The target is a sugar epimerase from Microcella.

Target sequence: MFAAGAGEGSGAERKLTLDRDGAILLADAAVQAGVRRYVMVSARRADTFDPDSDDVFQVYLRAKSEADAAVRAHDDLDWTIVRPGGLTNDEGTGRVQVGDDVFGTIPRADVAAVLYALLVTGRGVGAQFELVSGDTPIAEAVAGL

Starting binder sequence: RRKRSIIHFDVSDEDELDLVREAHRYLAPRVKLPVRSVSSETGMPVHEEDLADMTSPNVEVFSSRQMPEARAALNQ

In silico complex, binder last:
Amino acid sequence: MFAAGAGEGSGAERKLTLDRDGAILLADAAVQAGVRRYVMVSARRADTFDPDSDDVFQVYLRAKSEADAAVRAHDDLDWTIVRPGGLTNDEGTGRVQVGDDVFGTIPRADVAAVLYALLVTGRGVGAQFELVSGDTPIAEAVAGL
Amino acid sequence: RRKRSIIHFDVSDEDELDLVREAHRYLAPRVKLPVRSVSSETGMPVHEEDLADMTSPNVEVFSSRQMPEARAALNQ
């Protein structure tokens, strides 16, 4: 299938190359340009991929996990990795939950507000966290990072 | 001279692109974002309007689909 078919496997391999290599190249370009603050939006539970699976979603998770690891390896960046849960178009609530094992969804507006808070406060350098809707005001959640 | 920051959306489908669109919408009145155009002479992004504000962060926003543009913008 893999060698002979090339269809689904080919597309999955291209996705892995684009996402992983893209993160590596952009992080290197940021360093070369003297830009240290680097906030990457990744995916919740990217590290849970099945390395033996050719399933497109598992290859997608692997690419995200490898991109995250490449960014984390940069000691010359002030990086933050945000892993949002399932995205919704609901009105933002201004309240979230951050952590390593959180489940749920989050309005895109609240993700944007978290990104803004990370930029203006400078918090979260060296942090990777999952992000979903919750009970904590965004300013408080970001300050705790 | 303000420090530049990067937001990188490691995204590859339309559902995730809606997040990129929302982030632009949210950030535009709050931070300095580059206008997404390319100079016909240099191939580099060009800002059409640039409000200097010492308290506003200078933010470059990229997605996985914009790597050539990202490299060009960062090298300006």
């Amino acid at each position: 299938m893999f060698a002979a078919g090339a269809g689904e496997g080919s597309g999955a391999e291209r996705k892995l190359t684009l996402d992983r290599d893209g993160a590596i190249l952009l992080a290197d370009a940021a360093v070369q340009a003297g830009v240290r603050r680097y906030v990457m939006v990744s995916a919740r539970r990217a590290d849970t991929f099945d390395p033996d699976s050719d399933d497109v979603f598992q290859v997608y998770l692997r690419a995200k996990s490898e991109a995250d690891a490449a960014v984390r390896a940069h000691d010359d960046l002030d990086w933050t990795i945000v892993r949002p849960g399932g995205l919704t178009n609901d009105e933002g609530t201004g309240r979230v939950q951050v952590g390593d094992d959180v489940f749920g969804t989050i309005p895109r507006a609240d993700v944007a507000a978290v990104l803004y808070a990370l930029l203006v406060t400078g918090r979260g350098v060296g942090a990777q966290f999952e992000l979903v809707s919750g009970d904590t005001p965004i300013a408080e959640a970001v300050a705790g990072l | 001279r303000r420090k530049r920051s990067i937001i990188h959306f490691d995204v590859s489908d339309e559902d995730e692109l809606d997040l990129v669109r929302e982030a632009h919408r949210y950030l535009a009145p709050r931070v300095k974002l580059p206008v997404r155009s390319v100079s016909s002479e240099t191939g580099m992004p060009v800002h059409e309007e640039d409000l200097a504000d010492m308290t506003s962060p200078n933010v470059e926003v990229f997605s996985s689909r914009q790597m050539p543009e990202a490299r060009a913008a960062l090298n300006q």

All structures and binding effects described here are computed, not measured.

## Mutant 1: Asp18Ser

Asp18Ser, in the binder's first helix, leaves predicted binding about the same and is not kept. Both side chains rest against target Arg108, which suggests that this contact does not need a negative charge.

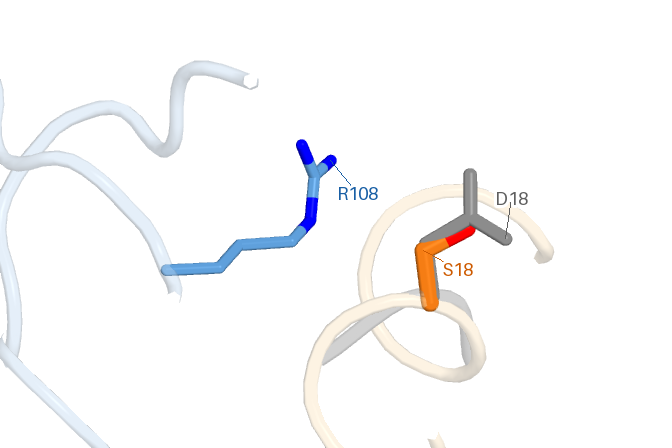
Asp18Ser beside target Arg108, with the old side chain in gray, the new one in orange and the target in blue. Here and below, any dashes link polar atoms that lie close in one sampled model; some don't hold up in repeat predictions, and the text doesn't count them.

## Mutant 2: Ile7Arg

Ile7Arg, in the binder's first strand, causes a large predicted loss and is discarded. Isoleucine sits against target Leu115 and Leu119. The mutant cannot be placed reliably, but a long, charged side chain probably suits this nonpolar patch poorly.

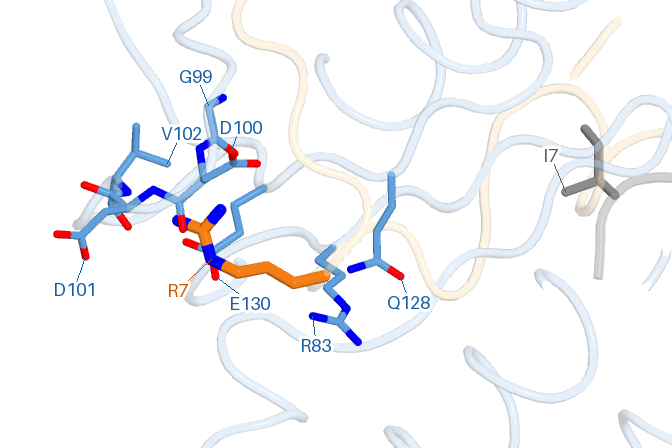
Ile7Arg overlaid on the earlier design's pose, with target residues including Arg83, Asp100, Val102 and Glu130.

## Mutant 3: His8Tyr and Phe9Glu

A large predicted loss follows from His8Tyr and Phe9Glu in the first strand, and neither is retained. Binder His8 contacts target Ala23, Leu26, Tyr38 and Met40 and hydrogen-bonds to Tyr38, while binder Phe9 covers target Val41 and Leu115. No dependable pose emerges for the mutant. Tyrosine may crowd the histidine's site, and glutamate may bury a charge, but the effects cannot be separated.

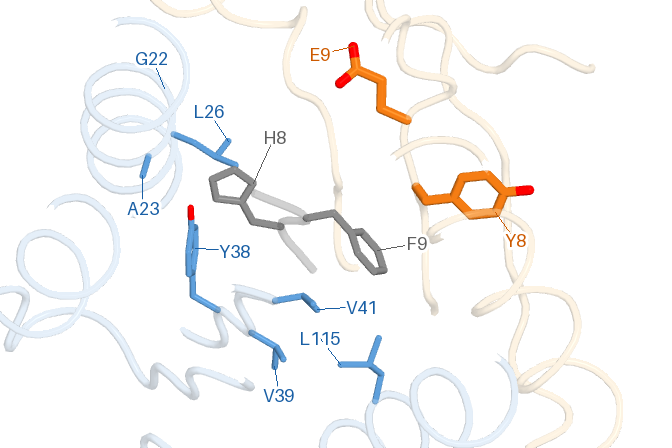
His8Tyr and Phe9Glu overlaid on the earlier design's pose, with target Ala23, Leu26, Tyr38, Val41 and Leu115.

## Mutant 4: Arg4Lys

Arg4Lys, in the loop before the first strand, is neutral in the prediction, so the working design stands. Arginine leans on target Val35, whereas lysine only grazes target Val35 and Arg36. The arginine contact appears to contribute little.

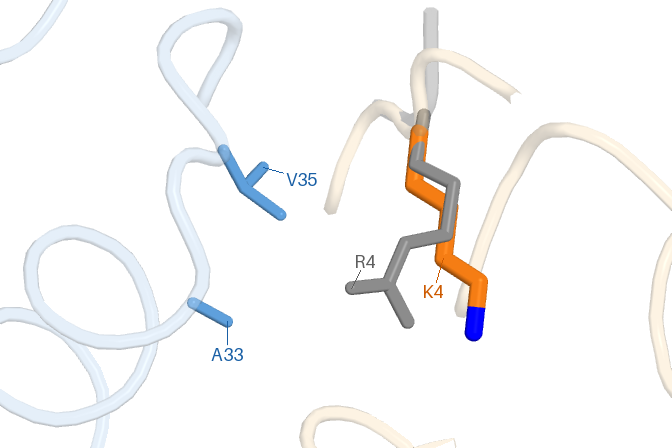
Arg4Lys with target Ala33 and Val35.

## Mutant 5: Tyr26His and Phe62Tyr

Tyr26His in the first helix and Phe62Tyr in the third strand together give a predicted loss and are dropped. Binder Tyr26 lies across target Ala112, Ala113 and Tyr116, and binder Phe62 meets target Leu26. Both mutations add polarity at largely nonpolar contacts, so either could be responsible, although the mutant's placement is uncertain.

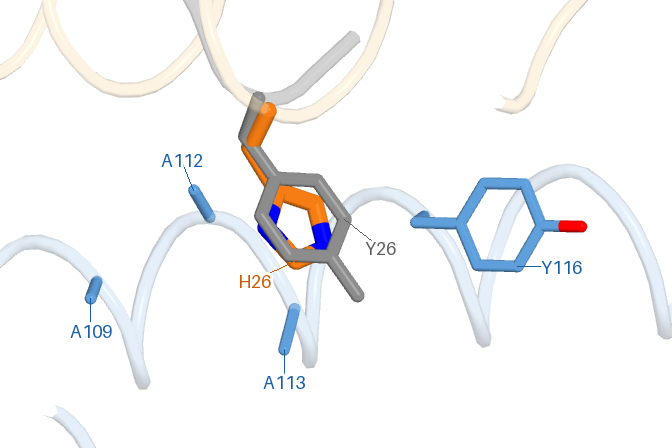
Tyr26His with target Ala109, Ala112, Ala113 and Tyr116.

## Mutant 6: Leu27Val

Leu27Val, in the first helix, produces a predicted loss, and leucine stays. It normally rests against target Tyr116. The mutant's contacts are unresolved, but valine is shorter and less favorable in helices, so it may reach the ring poorly or unsettle the helix.

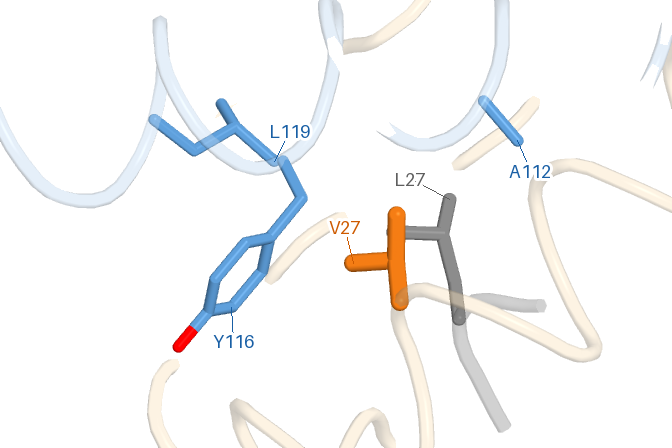
Leu27Val with target Ala112, Tyr116 and Leu119.

## Mutant 7: Val11His

Predicted binding holds steady with Val11His in the first strand, which is not adopted. Valine only brushes target Asp19 and Lys64, and histidine adds equally faint contacts with target Val41 and Ser42. The salt bridge from binder Asp15 to target Arg108 disappears without an evident net cost.

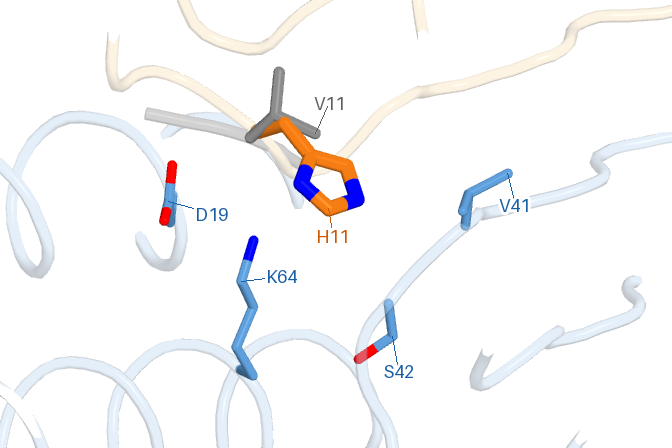
Val11His with target Asp19, Val41, Ser42 and Lys64.

## Mutant 8: Leu19Asn and Tyr26Phe

Combining Leu19Asn and Tyr26Phe in the first helix leads to a predicted loss, and both are set aside. Binder Leu19 nestles among target Leu87, Arg108 and Val111, a setting that polar asparagine probably suits less well. Phenylalanine preserves the ring at binder position 26 but removes its hydroxyl. Without a trustworthy pose or separate mutants, the cause remains open.

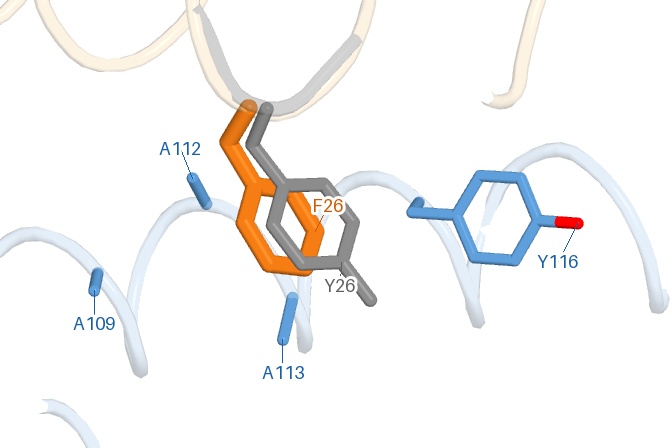
Tyr26Phe with target Ala109, Ala112, Ala113 and Tyr116.

## Mutant 9: Glu16Asp and Asp18Asn

Glu16Asp and Asp18Asn, both in the first helix, make no appreciable predicted difference and are not kept. The shorter acid at binder position 16 loses its hydrogen bond and close contact with target Tyr60, while binder Asn18 still meets target Arg108. Neither that hydrogen bond nor the charge at position 18 seems essential.

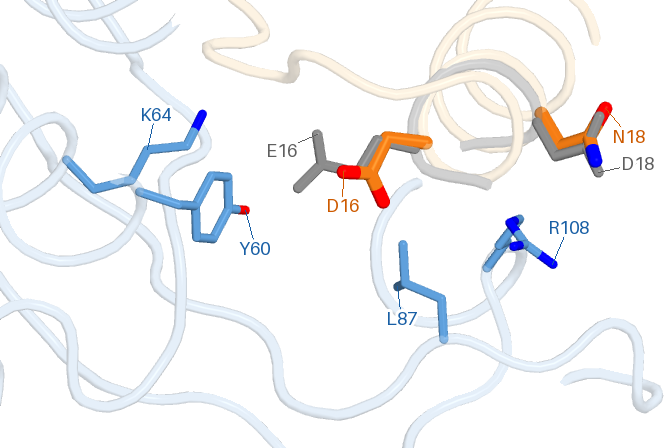
Glu16Asp and Asp18Asn with target Tyr60, Lys64, Leu87 and Arg108.

## Mutant 10: Glu41Tyr

Glu41Tyr, in the second strand, yields a large predicted gain, and this mutant becomes the working design. Glutamate has no stable target contact, and tyrosine only skims target Asp19, so direct contacts do not explain the gain.

Elsewhere, binder Val35 and Val38 take over contacts with target Leu119 and Leu26 from binder Val59 and Phe62. Replacing an acid near target Asp19 with a neutral, strand-favoring residue may help the second strand settle against the target.

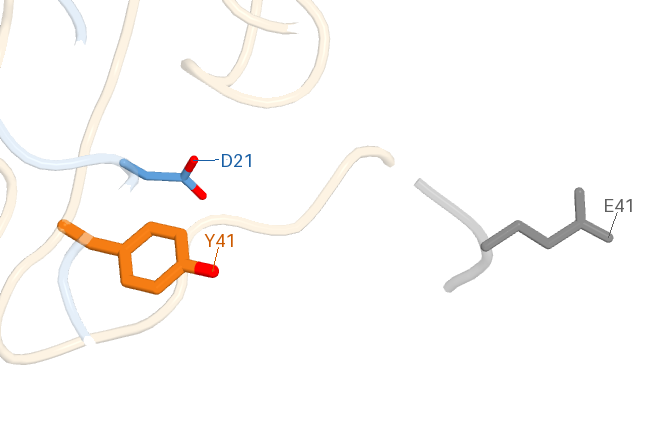
Glu41Tyr with target Asp21, the old binder overlaid on the new pose.

## Mutant 11: Asp10Ser and Glu60Gln

Asp10Ser in the first strand and Glu60Gln in the third bring a predicted gain, and both enter the working design. Binder Ser10 keeps the backbone hydrogen bonds to target Val41 and Lys64 and adds a side-chain hydrogen bond to that lysine. It also removes a charge that lies near target Asp19 in the starting design. Either effect could help. Binder position 60 has no lasting target contact before or after, although an indirect contribution remains possible.

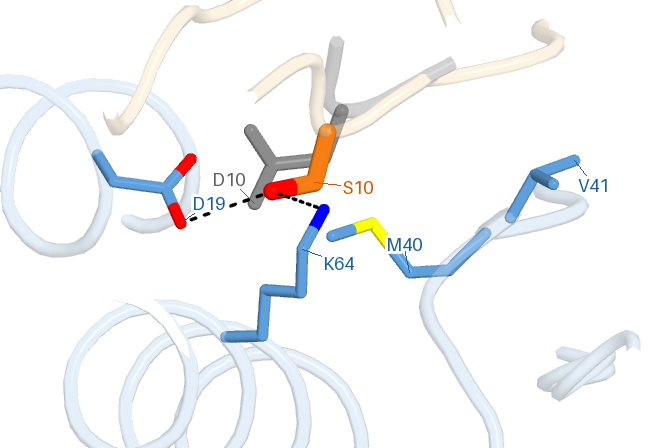
Asp10Ser with target Asp19, Met40, Val41 and Lys64.

## Mutant 12: His8Ala and Gly43Ser

His8Ala in the first strand, paired with the loop mutation Gly43Ser, incurs a large predicted loss and is rejected. Binder Ala8 retains the backbone hydrogen bonds to target Val39 and Val41 and still touches target Tyr38, but loses histidine's other contacts. Binder Gly43 hydrogen-bonds through its backbone to target Tyr60, whereas serine merely brushes target Lys15. Glycine may permit a loop shape that serine resists, though this pair alone cannot show which mutation matters.

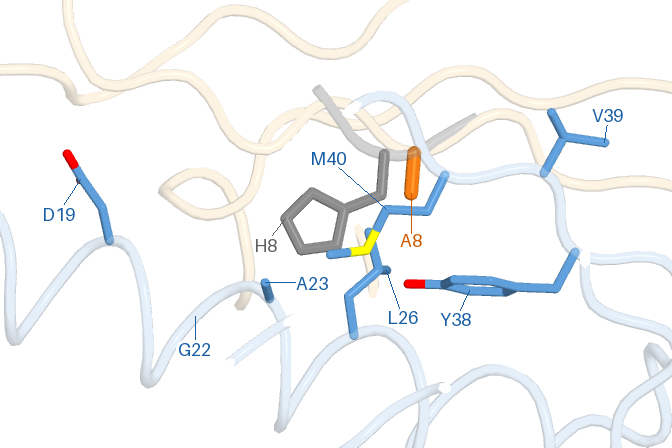
His8Ala with target Ala23, Leu26, Tyr38, Val39 and Met40.

## Mutant 13: Arg4Ile and His24Tyr

With Arg4Ile in the opening loop and His24Tyr in the first helix, there is a predicted gain, and both are carried forward. Isoleucine gives up arginine's hydrogen bond to the backbone of target Ala33 but stays against target Val35, plausibly a better nonpolar match. Neither side chain at binder position 24 steadily engages the target, so any benefit there is probably indirect.

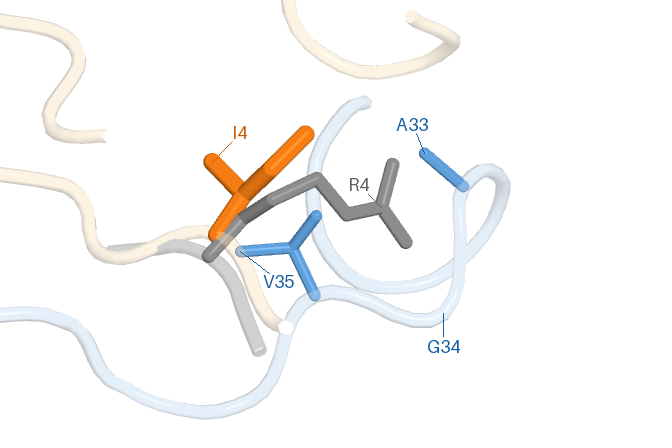
Arg4Ile with target Ala33, Gly34 and Val35.

## Mutant 14: Ile4Gly and Ser10Asp

Ile4Gly in the opening loop and the first-strand reversion Ser10Asp result in a large predicted loss, leaving the working design unchanged. Glycine has no side chain to cover target Val35, and aspartate forfeits serine's side-chain hydrogen bond to target Lys64. The result agrees with the earlier gains involving these positions, without isolating either.

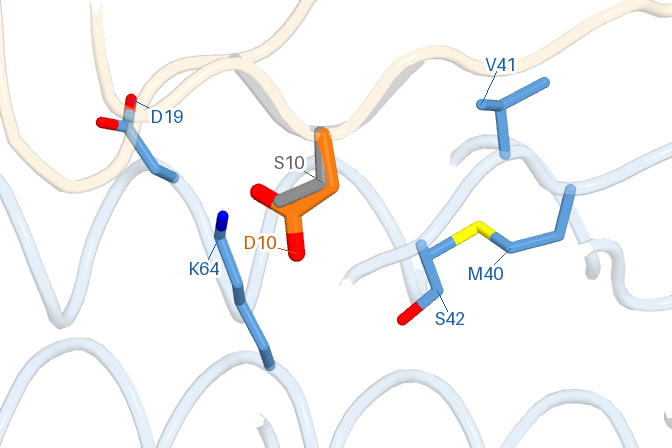
Ser10Asp with target Asp19, Met40, Val41, Ser42 and Lys64.

## Mutant 15: Ile6Met and Tyr41Asp

For Ile6Met in the first strand and Tyr41Asp in the second, the prediction is a large loss, and neither is kept. Methionine preserves isoleucine's backbone pairing and its contacts with target Leu26, Ala30, Val35 and Tyr38. Binder Asp41 meets target Leu18 in a shifted pose.

Binder Val35, Val38 and Thr42 lose their respective contacts with target Leu119, Leu26 and Tyr60. New contacts, including a hydrogen bond from binder Glu16 to target Tyr60, apparently do not compensate. Together with mutant 10, this suggests that an acid at binder position 41 disfavors seating of the second strand, although methionine may also contribute.

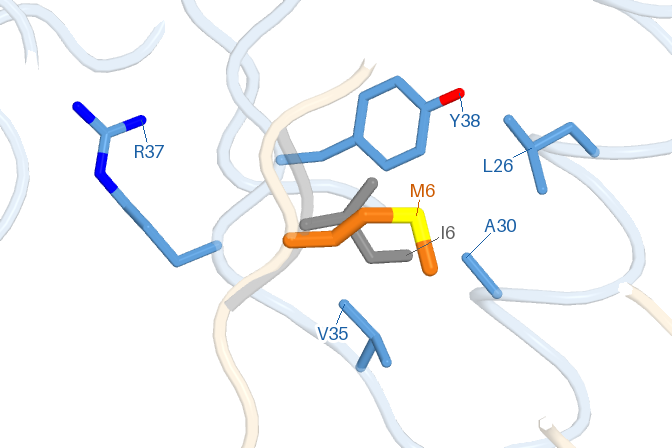
Ile6Met with target Leu26, Ala30, Val35, Arg37 and Tyr38.

## Mutant 16: Glu16Arg and Leu74Pro

Glu16Arg in the first helix and Leu74Pro in the third cause a large predicted loss and are discarded. In the working design, binder Glu16 forms a salt bridge with target Lys64. Arginine instead hydrogen-bonds to target Tyr60 and the backbone of target Ser42. Proline abandons leucine's contacts with target Ala29 and Val35 and may distort the helix. The binder shifts, losing second-strand contacts with target Leu26 and Leu119, and either mutation could be the cause.

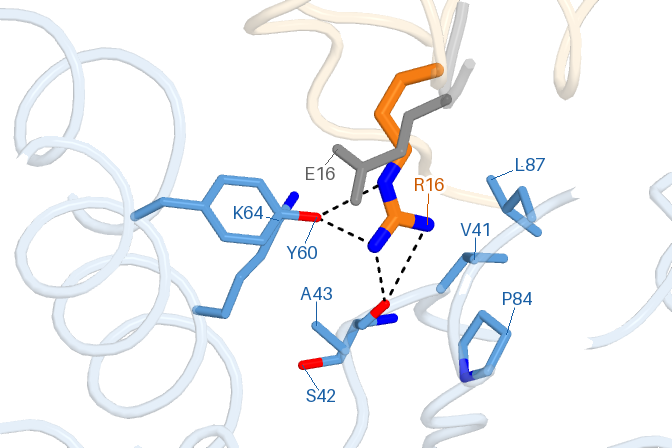
Glu16Arg with target Ser42, Tyr60, Lys64 and Leu87.

## Mutant 17: His8Ala and Glu16Asp

His8Ala in the first strand and Glu16Asp in the first helix leave predicted binding essentially level, so the working design stands. Binder Asp16 maintains the salt bridge to target Lys64. Binder Ala8 keeps its backbone pairing and touches target Tyr38 and Met40, although the hydrogen bond to Tyr38 is gone. Histidine therefore seems dispensable here, which points toward Gly43Ser as the problem in mutant 12, though the two backgrounds differ.

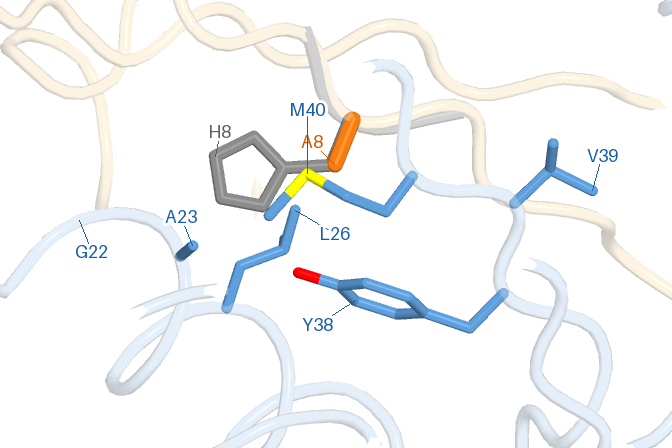
His8Ala with target Gly22, Ala23, Leu26, Tyr38 and Met40.

## Mutant 18: Ile7Val and Phe9Leu

The first-strand mutations Ile7Val and Phe9Leu give a predicted loss and are not adopted. Valine still reaches target Leu119 and leucine still reaches target Val41, but both lose target Leu115. New contacts from binder Leu27 to target Leu119 and binder Asn75 to target Ala33 do not appear to offset this. The patch seems to require bulk as well as nonpolar character.

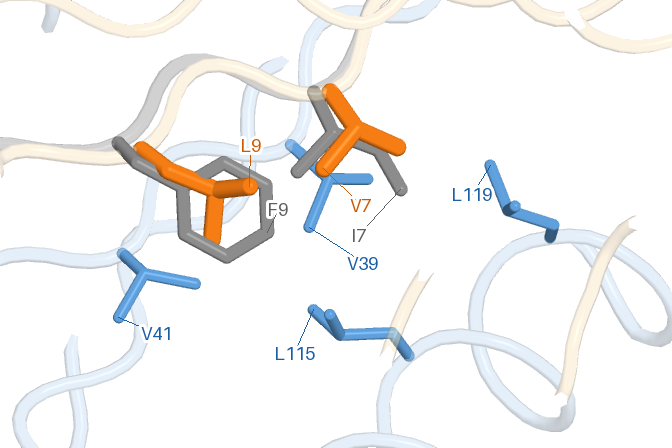
Ile7Val and Phe9Leu with target Val39, Val41, Leu115 and Leu119.

## Final design

The best design overall is mutant 13, which carries Arg4Ile, Asp10Ser, His24Tyr, Glu41Tyr and Glu60Gln and shows a large predicted gain over the start.

Final binder sequence: RRKISIIHFSVSDEDELDLVREAYRYLAPRVKLPVRSVSSYTGMPVHEEDLADMTSPNVQVFSSRQMPEARAALNQ

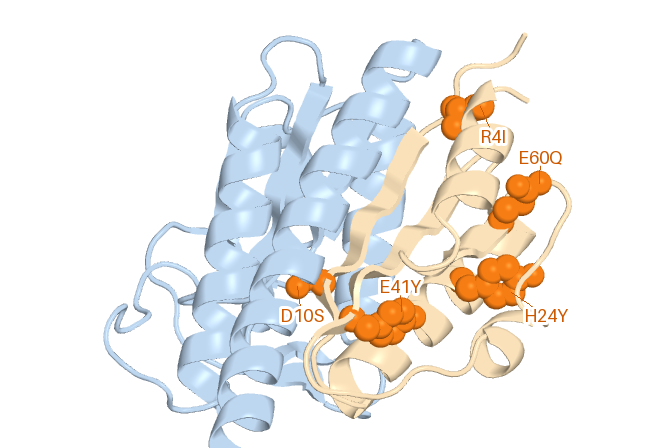
The final complex, with the target in pale blue, the binder in pale orange and side chains that differ from the start as orange spheres.

## What the predictions favor

The predictions favor a binder whose first strand, through positions 6, 8 and 10, pairs with the backbone of target Arg37, Val39 and Val41. Bulky nonpolar side chains at binder positions 7 and 9 cover target Leu115 and its neighbors. On the first helix, binder Leu19, Tyr26 and Leu27 are best retained against the target surface around Val111, Ala112 and Tyr116.

The clearest single preference is tyrosine over an acid at binder position 41, accompanied by second-strand contacts with target Leu26 and Leu119. Paired mutations give less direct support for binder Ile4, Ser10, Gly43 and Leu74, and for an acid at position 16 facing target Lys64. Binder positions 11 and 18 tolerate the substitutions tried, and position 8 can accept alanine in at least one background.

The models argue against charged, polar or smaller residues at the main nonpolar contacts, acids at binder positions 10 and 41 and, more tentatively, serine at position 43 or proline in the last helix.